Q: A lone tryptophan sits among arginines on the helices of this target site. What is the protein, and what is the starting binder?

A: The target is a bacterial THIF-type NAD/FAD binding fold domain-containing protein, and the binder is a 63-residue minibinder. Every structure and outcome here is a prediction, with no measured affinity behind it.

Target: MRLTEAQQERYARHLLLDELGGEGQERLLSSCVHVRGTGRAARWAARYLAASGIGALVLDDPAAAVECRQLSPEARILSPADLDRRPDLDLDVGASALAASRESPAELGAMAALRALRQLGRP

Starting binder: MKKIDLKKLSENGKMNLVPLFIGEFGMKEAEEIQDKAETKEEIEEAVKKVLKILKKKHPEYFE

Q: Should a candidate with phenylalanine in place of the binder's Glu11 and serine in place of Met27 bind worse than the start?

A: No, it is predicted to bind about the same. Position 11 is in the first helix and 27 in the following loop. Neither design settles into a reliable pose, so there are no contacts to compare.

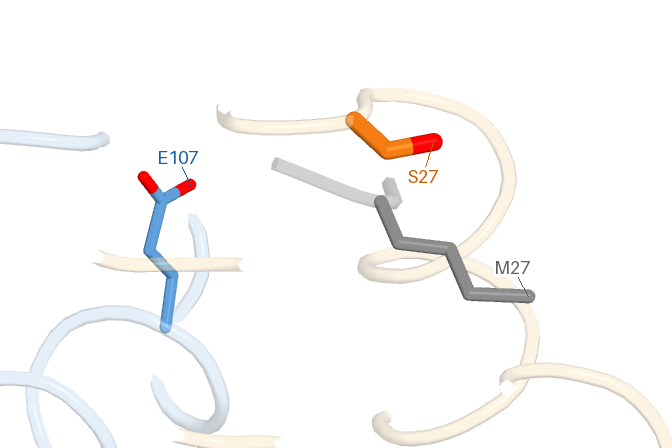
Serine in place of Met27 with target Glu107, the old side chain in gray, the new in orange and the target in blue. In every panel, a dashed line is a polar contact in that particular model; the text goes by what most predictions agree on, which may be fewer bonds.

Q: What is the impact of isoleucine in place of Phe21?

A: Predicted binding strength decreases. The first helix trades an aromatic ring for a branched side chain, but with no dependable pose the cause is unclear.

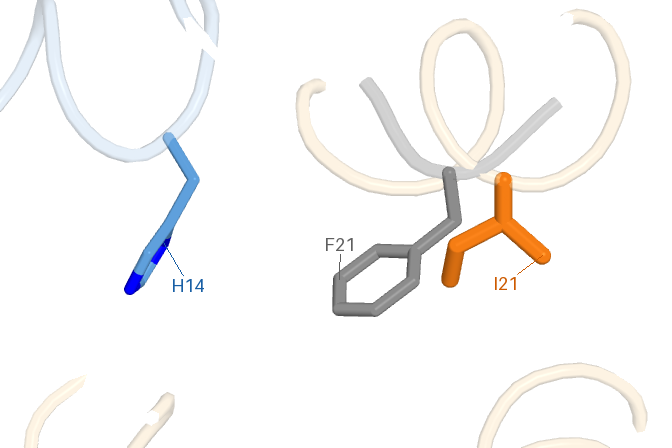
Isoleucine in place of Phe21, with target His14.

Q: Is the effect of glycine in place of Asn16 positive, negative or null?

A: Null, as modelled. The first helix loses a polar side chain, and the binder's placement remains uncertain.

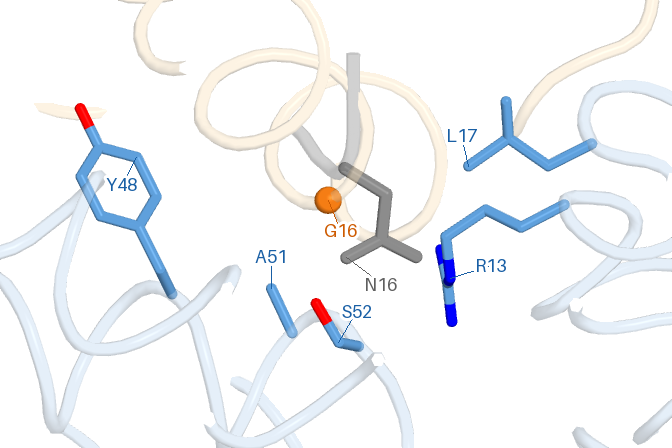
Glycine in place of Asn16, with target Tyr48, Ala51 and Ser52.

Q: Is lysine in place of Glu31 bad news?

A: Yes, predicted binding suffers. This reverses a charge in the second helix, which might be unwelcome near the target's arginines, though no trustworthy pose confirms that.

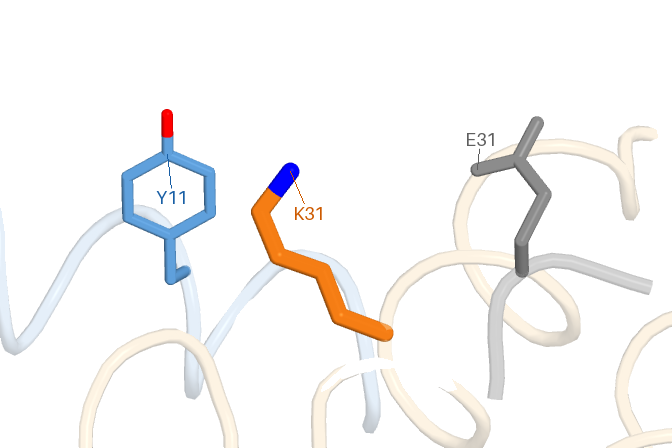
Lysine in place of Glu31, with target Tyr11 and the old binder laid onto the new pose.

Q: Should valine in place of Glu31 bind worse than the start?

A: No, the prediction is about the same, again without a settled pose. Simply removing this charge seems to cost little here.

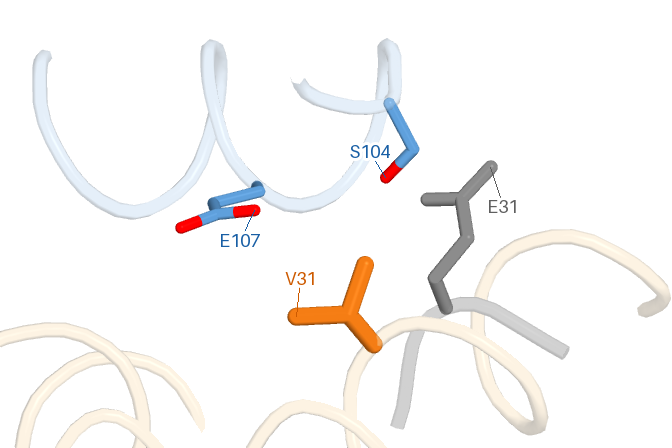
Valine in place of Glu31, with target Ser104 and Glu107 and the old binder laid onto the new pose.

Q: What do valine in place of Pro19 and aspartate in place of Gly23 do together?

A: Computed binding strength decreases. Both are in the first helix, and with no reliable contacts neither can be singled out.

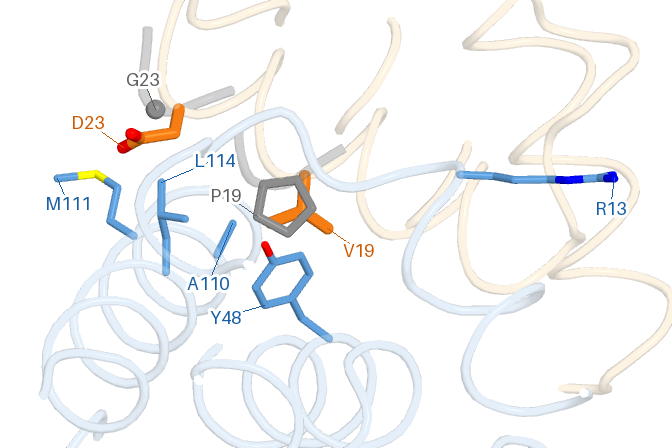
Valine in place of Pro19 and aspartate in place of Gly23, with target Tyr48, Ala110, Met111 and Leu114.

Q: Is phenylalanine in place of Gly26 positive, negative or null?

A: Negative, by prediction. The loop may need glycine's flexibility, but the pose is too uncertain to tell. The start remains the best design so far.

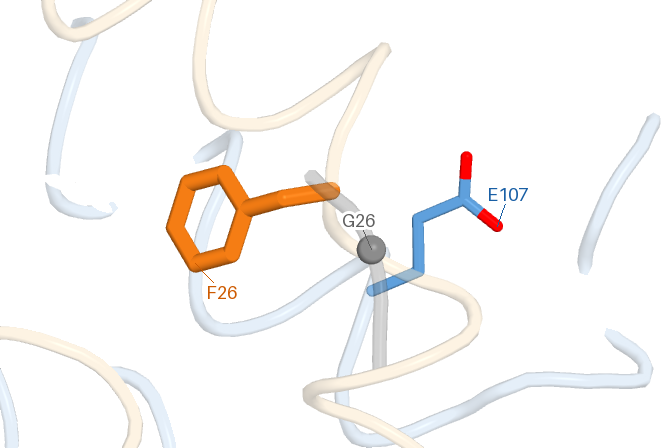
Phenylalanine in place of Gly26, with target Glu107.

Q: Is leucine in place of Glu11 bad news?

A: No, predicted binding rises sharply, and this becomes the best design so far. A defined pose appears, with Leu11 just grazing the target's Leu71. Leucine plausibly suits that nonpolar neighbor better than a charge does, but so light a contact hardly explains the gain. Phenylalanine here, paired with the loop edit, brings no such benefit.

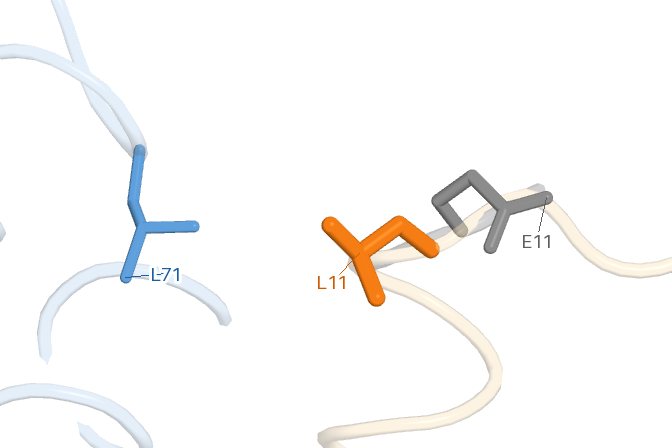
Leucine in place of Glu11, with target Leu71.

Q: With Leu11 carried forward, should lysine in place of Asn16 and leucine in place of Gly23 bind worse?

A: Yes, far worse in the prediction, and the pose is no longer reliable. Asn16 rests against the target's Ser52 and hydrogen-bonds to its backbone, while Gly23 lies lightly against the target's Met111 and Leu114. Either larger side chain could crowd the interface.

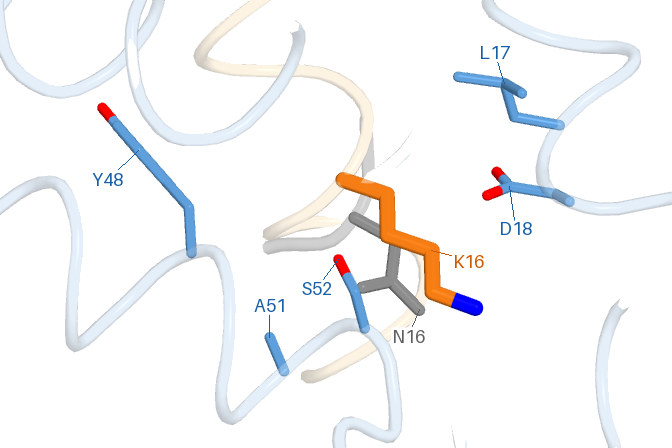
Lysine in place of Asn16, with target Tyr48, Ala51 and Ser52.

Q: What is the impact of tyrosine in place of Phe21?

A: Predicted binding strength decreases greatly. Phe21 has no consistent target contact, and tyrosine only brushes the target's Leu15. Elsewhere, binder Asn12 gains a hydrogen bond to target Ala51 and binder Gln34 meets target Ala106. But salt bridges from binder Lys28 to target Glu107 and from binder Glu31 to target Arg40 disappear. Since isoleucine also fares worse, phenylalanine may support the binder's own shape.

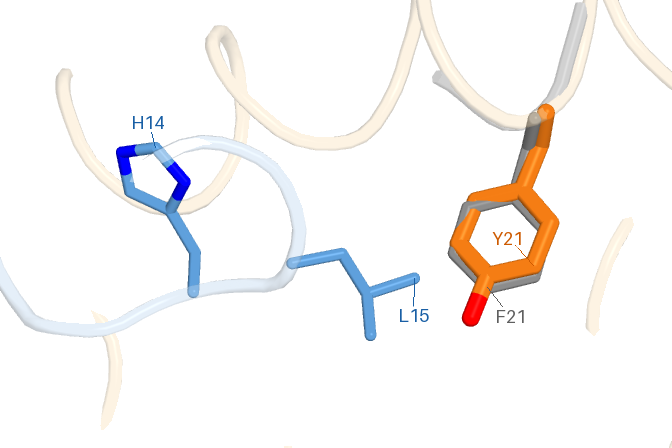
Tyrosine in place of Phe21, with target His14 and Leu15.

Q: Is glycine in place of Asn16 positive, negative or null now that Leu11 is present?

A: Strongly negative, as computed. Asparagine's hold on the target's Ser52 gives way to a backbone hydrogen bond with the target's His14. Binder Glu31 loses target Arg40 and ends up near the like charge of target Glu107. The same edit is neutral in the starting design, which suggests that Asn16 matters once there is a pose to hold.

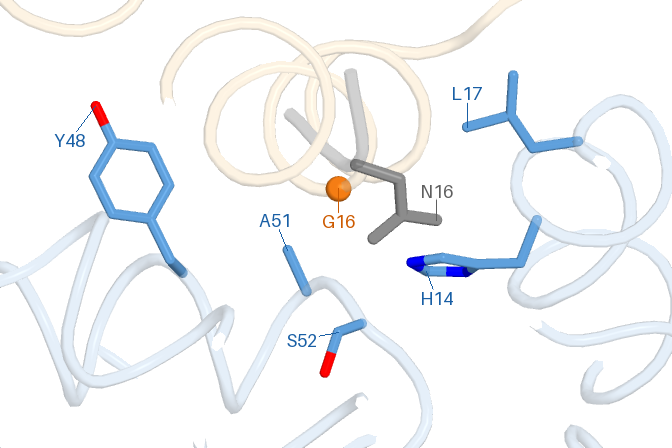
Glycine in place of Asn16, with target His14 and Ser52.

Q: Is aspartate in place of Glu24 bad news?

A: Yes, predicted binding suffers badly. Either acid, at this first-helix position, only skims the target's Arg118. Yet the pose moves, parting binder Leu20 from target Leu16, binder Val47 from target Trp44, and binder Lys28 from its salt bridge. Glutamate's reach may matter, though the local contact does not show why.

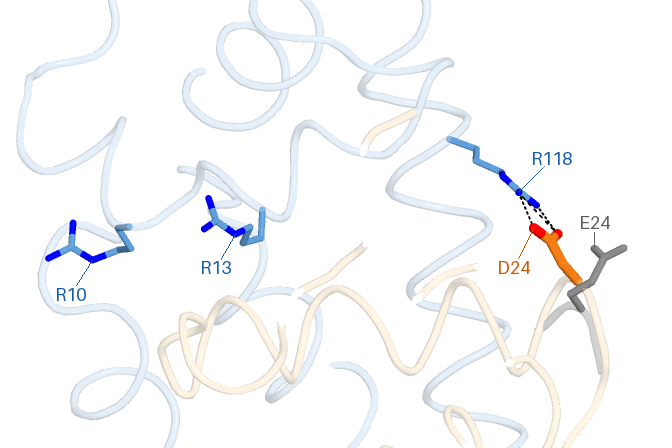
Aspartate in place of Glu24, with target Arg10, Arg13 and Arg118.

Q: Should glutamine in place of Met27 bind worse than the best design so far?

A: Yes, it is expected to bind far worse. The backbone of Met27 hydrogen-bonds to the target's Glu107, whereas glutamine keeps no lasting contact. The binder shifts, and its Lys28 and Glu31 lose their salt bridges. Methionine may help position the loop, a role that would not show when serine is tried without a settled pose.

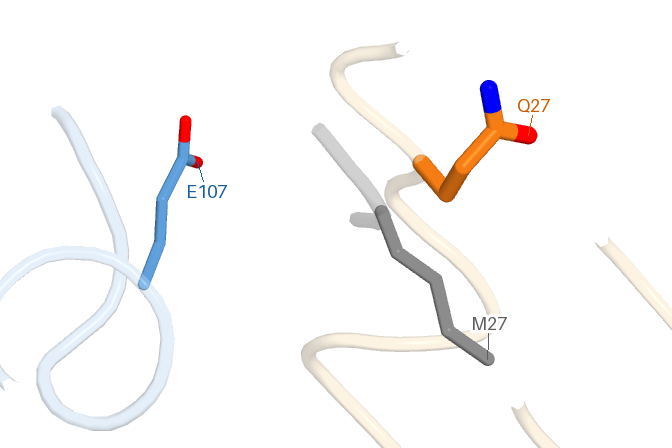
Glutamine in place of Met27, with target Glu107.

Q: What is the impact of methionine in place of Pro19?

A: Predicted binding strength increases, making this the best design so far. Proline sits against the target's Tyr48, Ala110, Ala113 and Leu114. Methionine keeps those and also reaches the target's Leu117, so its long, flexible side chain probably fills this hydrophobic patch better. The shorter valine, tried only alongside another edit, gives no clean comparison.

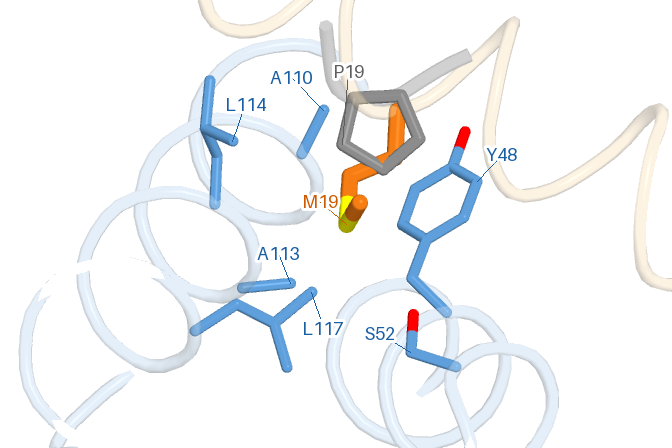
Methionine in place of Pro19, with target Tyr48, Ala110, Ala113, Leu114 and Leu117.

Q: With Leu11 and Met19 kept, are glycine in place of Met15 and glutamine in place of Glu31 positive, negative or null?

A: Strongly negative in the model, with no dependable pose left. Met15, in the first helix, nestles against the target's Arg47, Tyr48, Ala51 and Leu71. Glu31 pairs with the target's Arg40, lies against its Ser104 and Pro105, and hydrogen-bonds to the backbone of its Ala106. Glycine removes a hydrophobic anchor and glutamine removes a charge, so either or both could be responsible.

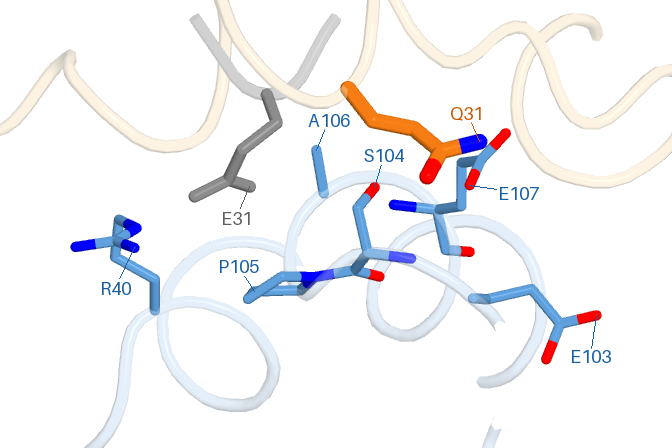
Glutamine in place of Glu31, laid onto the earlier design's pose, with target Arg40, Ser104, Pro105 and Ala106.

Q: Is leucine in place of Lys40 bad news?

A: Yes, predicted binding suffers. Lys40, in the third helix, just touches the target's Gln70, while leucine presses against both that residue and the target's Leu71. The pose shifts, bringing binder Leu11 onto target Leu71 and binder Ile43 onto target Glu67, but binder Glu31 loses its bonds to target Arg40 and Ala106. The added packing seems not to repay those polar losses.

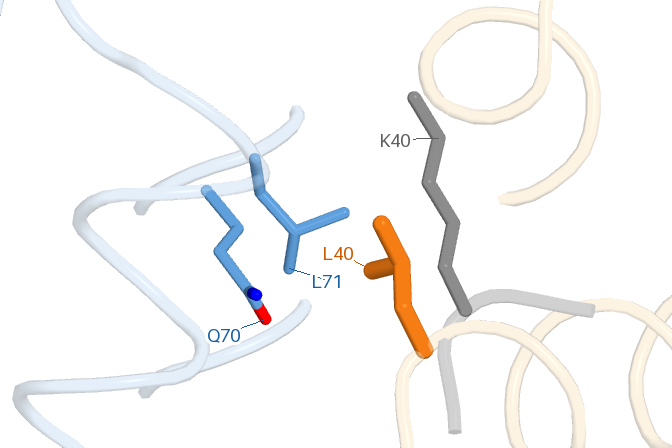
Leucine in place of Lys40, with target Gln70 and Leu71.

Q: Should phenylalanine in place of Val18 bind worse than the best design so far?

A: Yes, far worse by prediction. Val18 lies on the first helix against the target's Tyr48, and with phenylalanine no reliable pose remains. The space probably cannot take a ring.

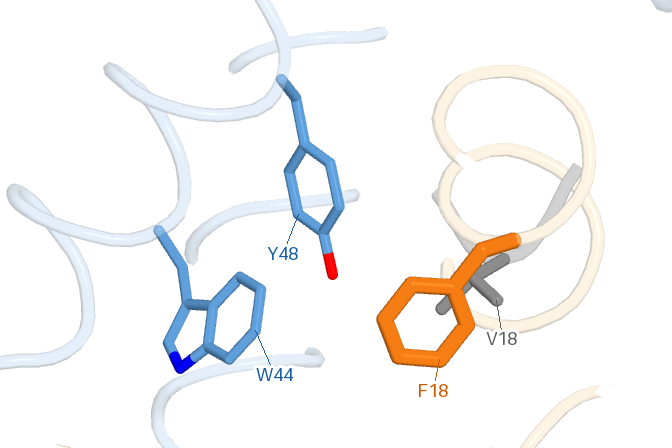
Phenylalanine in place of Val18, with target Trp44 and Tyr48.

Q: What is the impact of phenylalanine in place of Ile22?

A: Computed binding strength decreases greatly. Ile22, a turn further along, fits against the target's Glu107 and Ala110, and phenylalanine keeps only Ala110. The binder moves toward the target's His14 and Leu15. Its Val18 leaves target Tyr48, and its Met27 and Lys28 lose their backbone hydrogen bonds to target Glu107. The ring's bulk likely pries the surfaces apart.

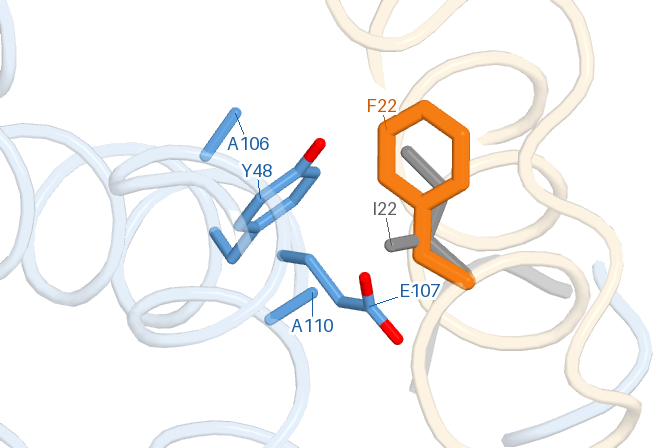
Phenylalanine in place of Ile22, with target Tyr48, Glu107 and Ala110.

Q: Are arginine in place of Lys14 and isoleucine in place of Leu17 positive, negative or null?

A: Positive, as predicted, and both are kept. Neither first-helix position contacts the target consistently before or after, so the contacts leave the gain unexplained, and neither edit can take the credit alone.

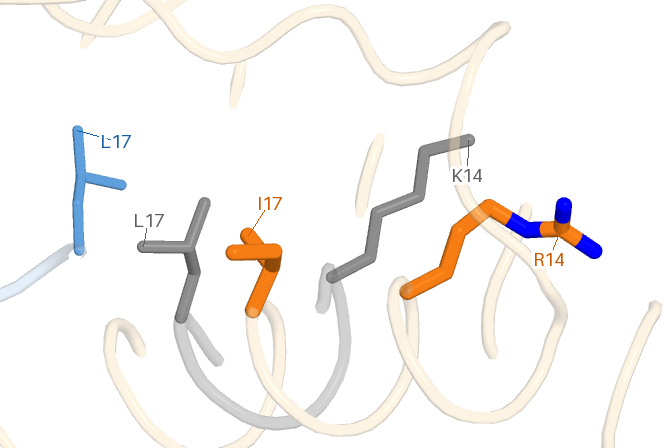
Isoleucine in place of the binder's Leu17 and arginine in place of Lys14, with the target's own Leu17.

Q: Which design is best overall?

A: That last candidate, carrying Leu11, Arg14, Ile17 and Met19. It is predicted to bind far better than the start, with a confidently modelled interface.

Final binder: MKKIDLKKLSLNGRMNIVMLFIGEFGMKEAEEIQDKAETKEEIEEAVKKVLKILKKKHPEYFE

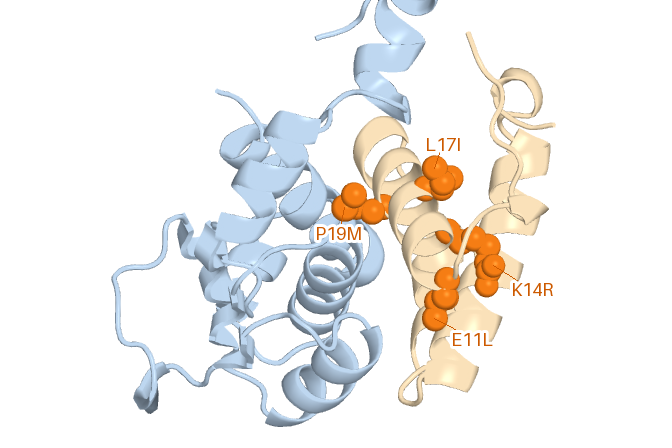
The final complex, with the target in pale blue, the binder in pale orange and side chains that differ from the start as orange spheres.

Q: What does this target want from a binder?

A: The predictions favor a helix with well-fitted nonpolar side chains around the target's Tyr48. Binder Met15 covers the target's Arg47, Ala51 and Leu71, binder Met19 reaches the target's Leu114 and Leu117, and compact Val18 and Ile22 fit alongside. At the binder's edge, Leu11 brings the large gain despite little direct contact.

They also favor polar anchors around that core. Binder Asn16 hydrogen-bonds to target Ser52, binder Glu24 pairs with target Arg118, and binder Glu31 and Asp35 pair with target Arg40. The backbone of binder Met27 and Lys28 holds target Glu107, while binder Gln34 and Ile43 rest on the target's tryptophan, Trp44.

They disfavor rings at binder positions 18 and 22, a shorter acid at 24, the replacements tried for Phe21, glycine at 16 or glutamine at 27 once the pose is established, and extra packing that costs Glu31 its partners.